Fitting a nanobody to the surface of a carrier domain

How does a protein grip a surface that is both greasy and polar? On our target, a carrier domain-containing protein from Actinomycetes, a helix exposes leucine and isoleucine among serine, threonine and glutamine, and an acidic loop lies alongside. A binder has to cover the hydrocarbon without stranding polar groups away from water.

The target sequence is: MTTTEQTEAIRTQVRAYLTEELATPVADDLNIFGAGLANSLFTIQLVTYVERAFGVQVGTDELDEVHFCSVDAITAFVAAKPARSVA

The starting nanobody is: QVQLVESGGGSVQAGGSLRLSCAASGNTSSIIVVGWFRQAPGKEREGVAALEVATGNTYYADSVKGRFTVSLDNAKNTVYLQMNSLKPEDTALYYCAALVRLRGSSPPGRGLKLYWGQGTQVTVSA

Computed backbone of the complex, before any changes:
Amino acid sequence: MTTTEQTEAIRTQVRAYLTEELATPVADDLNIFGAGLANSLFTIQLVTYVERAFGVQVGTDELDEVHFCSVDAITAFVAAKPARSVA
Amino acid sequence: QVQLVESGGGSVQAGGSLRLSCAASGNTSSIIVVGWFRQAPGKEREGVAALEVATGNTYYADSVKGRFTVSLDNAKNTVYLQMNSLKPEDTALYYCAALVRLRGSSPPGRGLKLYWGQGTQVTVSA
């Protein structure tokens, strides 16, 4: 599976999650905080989902709106994480 | 830096009430959001309620609006979840979560950390 195919798989999964949880279709580049679709409760829920769905950790300096504001942002964040190796 | 301890869980009949507490200790002045989450057996953890410390703004899942109220006692560093008109569907392990701003983080506004409590069980019988 190519890096592009891996990224598109992530994007598809994130898009589906946000569409379902926010009960509306979301464009991949829509800022869900700026559009008023996401609040503080949803923010914590979203971070938890991303960690569990993709097997990544959101580190100390990584929990911020620039990484989580859209389908595209979340996809890029997840795709940039190294494959998780369990110690 | 921050420790969270939930309490107040228990068993109650449908229609009853419970109040959960989340006592925070450590660097509590840096907490910006406190939230309540729950997980029923076989289900994903879901958001229940949240409170923004600076503004007092509150947010609720649709399934609990009008029945649950989140509040803050700053003097005790404790957040409460008042649960009224409880239903069997509210049965779950309830967790407190705190979003904390880390001082000295670079760039500014990017140093946030999410802390979780260990959970307290709520069981609502028909």

Numbering runs sequentially along each chain and follows no antibody scheme. All the structures and effects that follow are computational predictions, and none has been checked by experiment.

At the outset, the nanobody's framework residues F37 and W116 lie against the target helix around I44, and its E44 forms a salt bridge with target R52. CDR2 covers the target's N39, S40 and L41, while CDR3 reaches the loop from T60 to D64. Mutations are always in the nanobody, and each variant is compared with the current lead, initially this starting design.

We begin in CDR3 with L99M/G111R, and the modelled interaction gets stronger. Leucine 99 touches target L63, whereas methionine reaches T43. Arginine 111 adds a side chain where glycine had none, taking over the salt bridge to target D64 from the binder's R110. Either mutation could be responsible, and both go into the current lead.

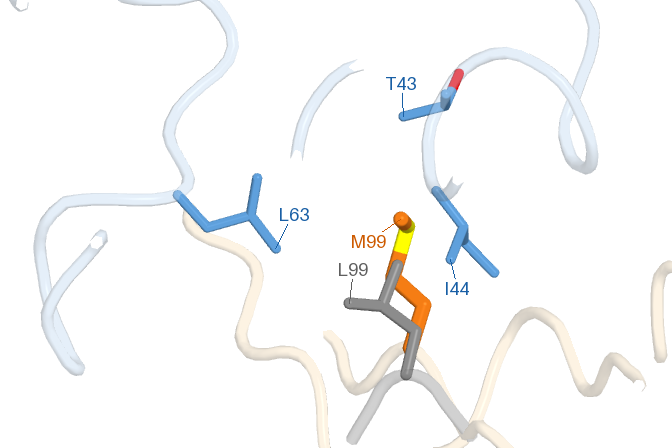
L99M beside target T43, I44 and L63, with the old side chain gray, the new one orange and target residues blue. Throughout, dashed lines are the polar contacts of just the one model drawn; some don't hold up in repeat predictions, and the text doesn't count them.

With Y59H, in CDR2, the modelled interaction is essentially unchanged. Tyrosine spans target N39, S40 and L41, while the smaller histidine ring touches only N39, and R111 loses its salt bridge. The contacts do not explain why this costs so little. Tyrosine stays.

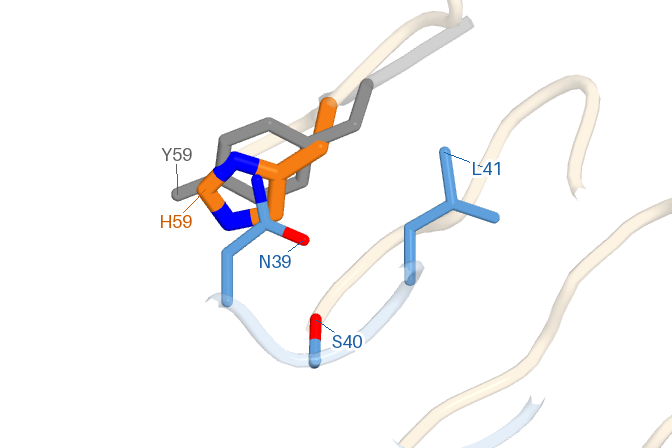
Y59H with target N39, S40 and L41.

L114S, in CDR3, makes the modelled interaction much weaker. Leucine rests on target I44, but with serine no reliable binding arrangement emerges. A small hydroxyl side chain is probably a poor cover for this hydrophobic spot.

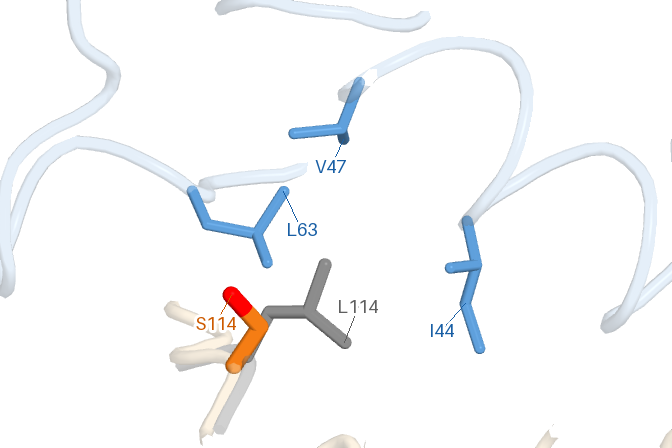
L114S superimposed on the earlier pose, with target I44, V47 and L63.

At the same position, L114I strengthens the modelled interaction. Isoleucine keeps target I44 and adds V47 and L63, bridging helix and loop. Elsewhere, the binder's G47 regains a backbone hydrogen bond to target Q45, and R111 shifts from D64 to D61. These side chains are isomers, so the gain likely comes from shape. I114 joins the current lead.

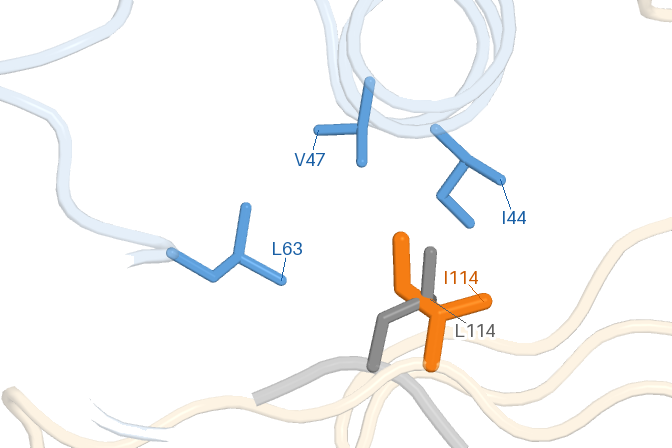
L114I with target I44, V47 and L63.

The CDR3 pair M99L/L112W leaves the modelled interaction far weaker. In the current lead, M99 touches target I44 and L112 touches L63; the variant has no dependable placement. Since the starting design accommodates leucine at 99, the bulky tryptophan is a reasonable suspect, but this pair cannot establish that.

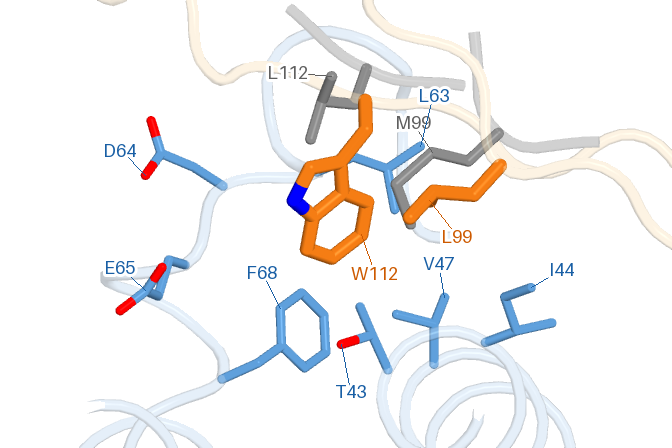
M99L/L112W with target residues including T43, I44, L63 and D64.

A50F, in CDR2, also weakens the modelled interaction sharply. Alanine's methyl group sits against target L41, and with phenylalanine the model cannot settle on a complex. There is presumably too little room here for a ring, however hydrophobic.

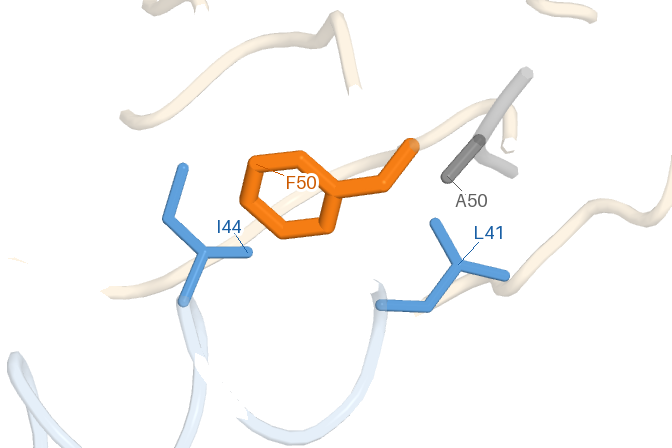
A50F with target L41 and I44.

For E52N/I114L, the modelled interaction is much weaker. Glutamate 52, in CDR2, hydrogen-bonds to target S40, and I114 spans the patch around I44; with both replaced, the docking becomes uncertain. We already know that leucine is the less favored isomer at 114, but we cannot apportion the loss from this variant.

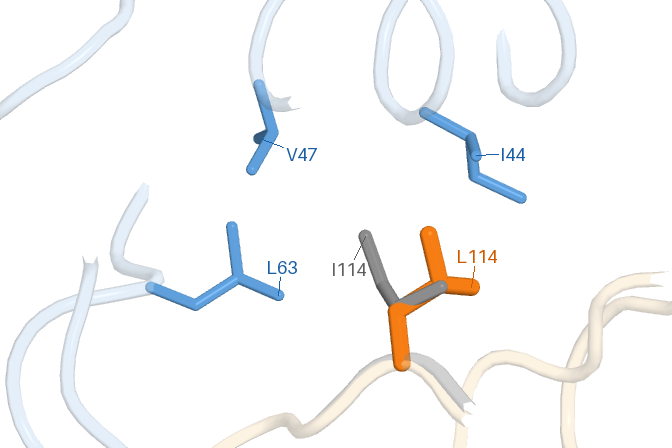
I114L superimposed on the earlier pose, with target I44, V47 and L63.

R111Y gives a weaker modelled interaction. Arginine forms a salt bridge with target D61, whereas tyrosine lies against D64 with no charge to offer. The binder's L112 gains a backbone hydrogen bond to target L63, but its G47 loses the one to Q45. A positive side chain seems better suited to this acidic loop, and arginine stays.

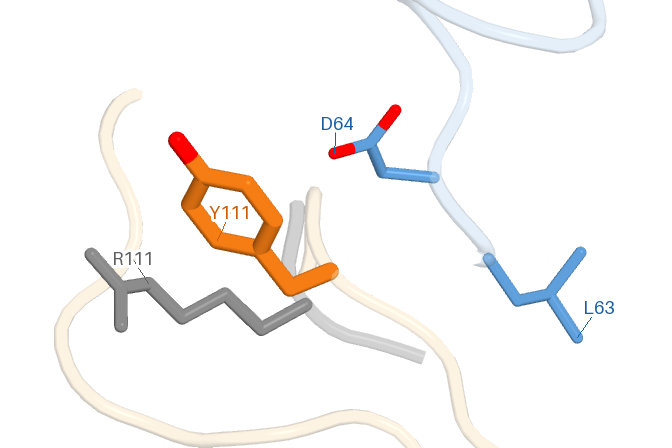
R111Y with target L63 and D64, the earlier binder superimposed on the new pose.

Back in CDR2, Y59K greatly weakens the modelled interaction. Tyrosine lies over target N39 and S40, and the lysine variant finds no convincing fit. Placing a charge beside these neutral residues may cost hydration with no salt bridge in return.

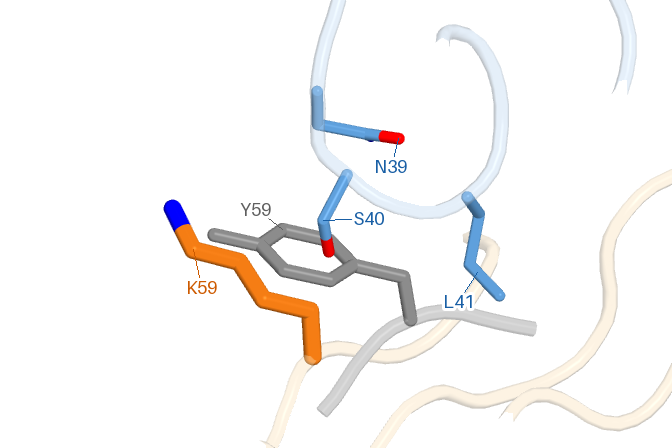
Y59K with target N39, S40 and L41.

With I114T, the modelled interaction becomes far weaker. Isoleucine's contacts with target I44, V47 and L63 give way to a complex too uncertain to interpret. Threonine shares its branching near the backbone but is shorter and polar, so branching alone appears insufficient.

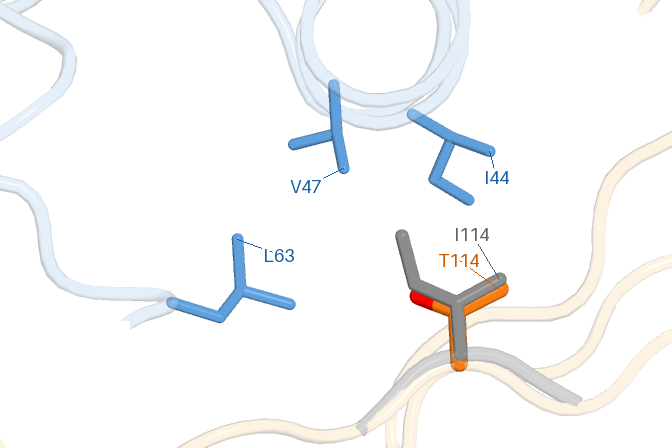
I114T superimposed on the earlier pose, with target I44, V47 and L63.

L112K makes the modelled interaction much stronger. Lysine still leans on target L63, as leucine does, and its backbone now hydrogen-bonds to the backbone of T60. Its neighbors also engage T60, R111 through a hydrogen bond and K113 through packing. Lysine's hydrocarbon stem plausibly stands in for leucine while its charge suits the acidic surroundings, although it gains no salt bridge. K112 enters the current lead.

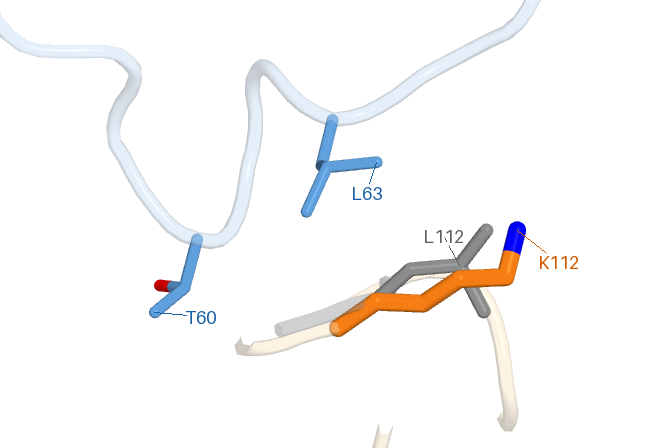
L112K with target T60 and L63.

Nearby, R110E leaves the modelled interaction about where it was. Arginine only grazes target T60, L63 and D64, and glutamate just brushes T60. Such tolerance of a charge reversal suggests that this position sits at the margin of the interface. The current lead keeps arginine.

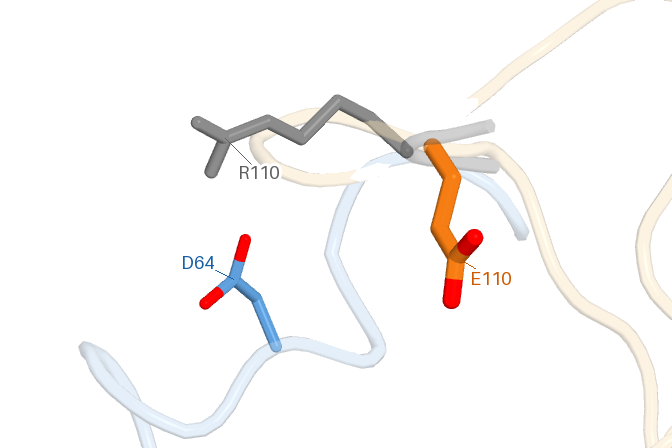
R110E with target D64.

I114V weakens the modelled interaction substantially. Valine holds on to target I44 but no longer reaches V47 or L63. It is hydrophobic and branched like isoleucine, only one carbon smaller, so that extra reach seems to matter a great deal.

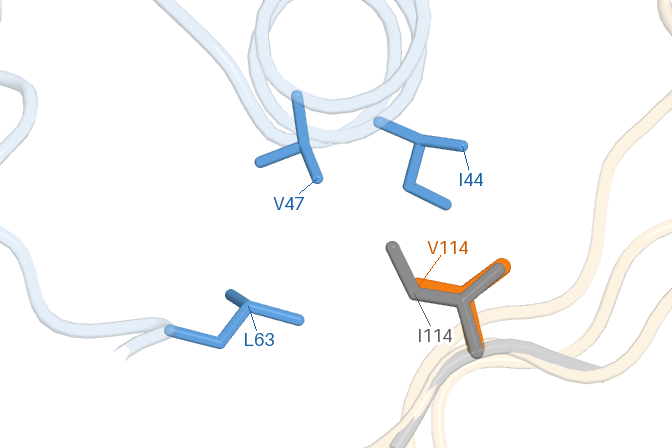
I114V with target I44, V47 and L63.

Turning to E52L, we see a far weaker modelled interaction. Glutamate both touches and hydrogen-bonds to target S40, while the leucine variant yields no trustworthy arrangement. Leucine offers similar bulk but nothing to accept a hydrogen bond, a likely reason for the loss.

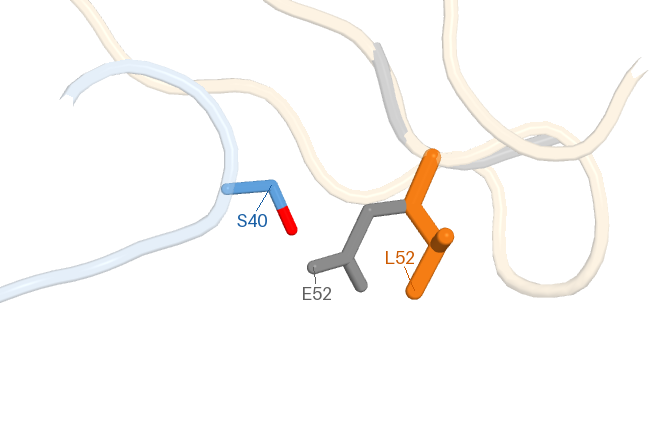
E52L superimposed on the earlier pose, with target S40.

Under Y59G, the modelled interaction is much weaker. Tyrosine's cover over target N39 and S40 disappears, and glycine only skims L41. The binder's E52 also stops packing against S40. This position appears to need a side chain of some size.

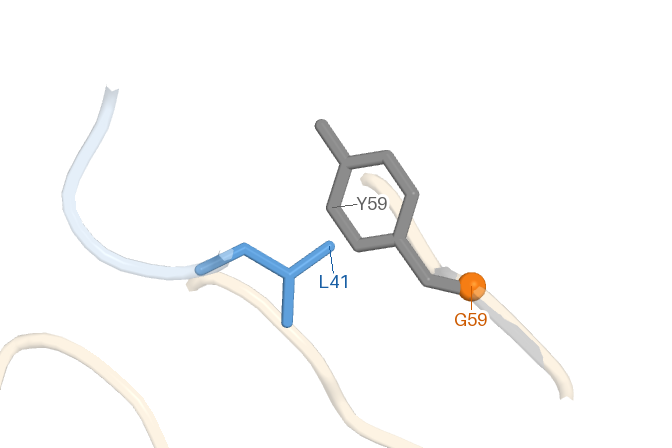
Y59G with target L41, the earlier binder superimposed on the new pose.

E52N on its own produces a much weaker modelled interaction. Asparagine keeps no consistent contact with the target, so the hydrogen bond to S40 is gone, and the binder's Y59 slips off S40 too. Polarity alone seems inadequate: glutamate's length, charge or both are probably needed. This mutation could also account for much of the loss in E52N/I114L.

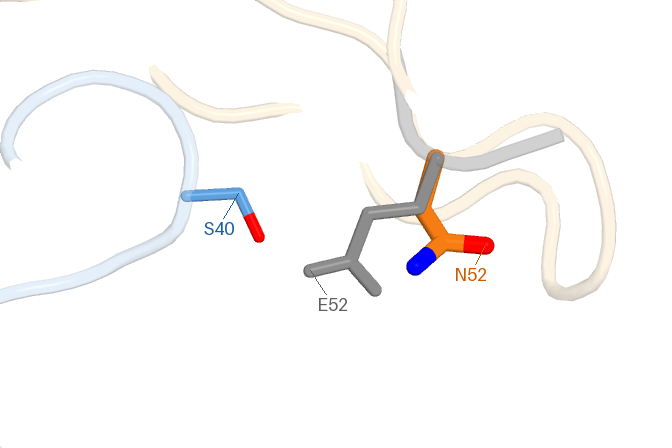
E52N with target S40.

With Y59M, the modelled interaction gets stronger. Methionine retains tyrosine's contacts with target N39 and S40 and extends to L41. The binder's E52 packs less against S40 but keeps its hydrogen bond. A flexible, uncharged chain may follow this surface better than a ring, without the burden of lysine's charge. M59 becomes part of the current lead.

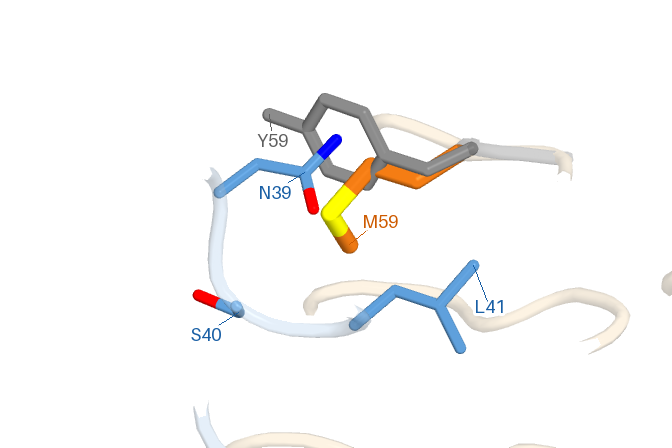
Y59M with target N39, S40 and L41.

R110Q/K112M weakens the modelled interaction. Position 110 remains at the fringe, and methionine 112 preserves both the backbone hydrogen bond to target T60 and the contact with L63, so the contacts offer little explanation. Removing two positive charges beside an acidic loop may be the cause. The earlier tolerance of R110E points toward K112, though neither mutation is tested alone here.

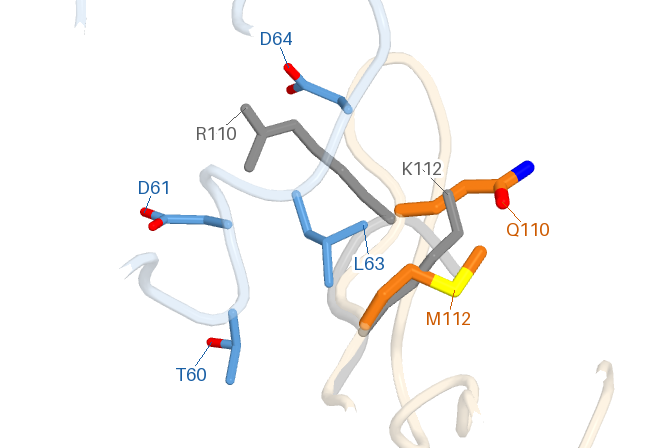
R110Q/K112M with target T60, D61, L63 and D64.

The best design overall therefore carries Y59M/L99M/G111R/L112K/I114 in place of leucine, with a modelled interaction far stronger than at the start and a confidently predicted interface.

Its sequence is: QVQLVESGGGSVQAGGSLRLSCAASGNTSSIIVVGWFRQAPGKEREGVAALEVATGNTMYADSVKGRFTVSLDNAKNTVYLQMNSLKPEDTALYYCAAMVRLRGSSPPGRRKKIYWGQGTQVTVSA

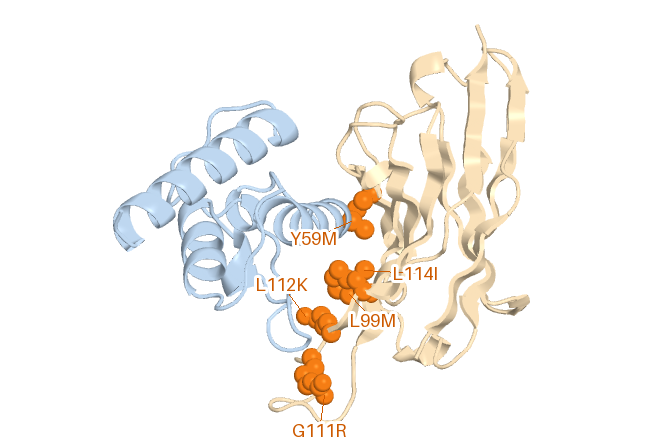
The final complex, with the target pale blue, the nanobody pale orange and side chains that differ from the start as orange spheres.

So what does this target want? The predictions favor a closely fitted hydrophobic center, with isoleucine at binder position 114 spanning target I44, V47 and L63. The binder's F37, M99 and W116 also surround I44, although their individual contributions are untested. At the start of the target helix, the predictions favor a small alanine at binder position 50 against L41, glutamate at 52 to hydrogen-bond with S40, and methionine at 59 across N39, S40 and L41. Along the acidic loop, they favor arginine at 111 and lysine at 112, whose backbone pairs with target T60, while position 110 is more forgiving.

The changes they disfavor are shorter or polar side chains at 114, a bulky ring at 50, leucine or asparagine at 52, lysine or glycine at 59, and probably any loss of positive charge at 111 or 112.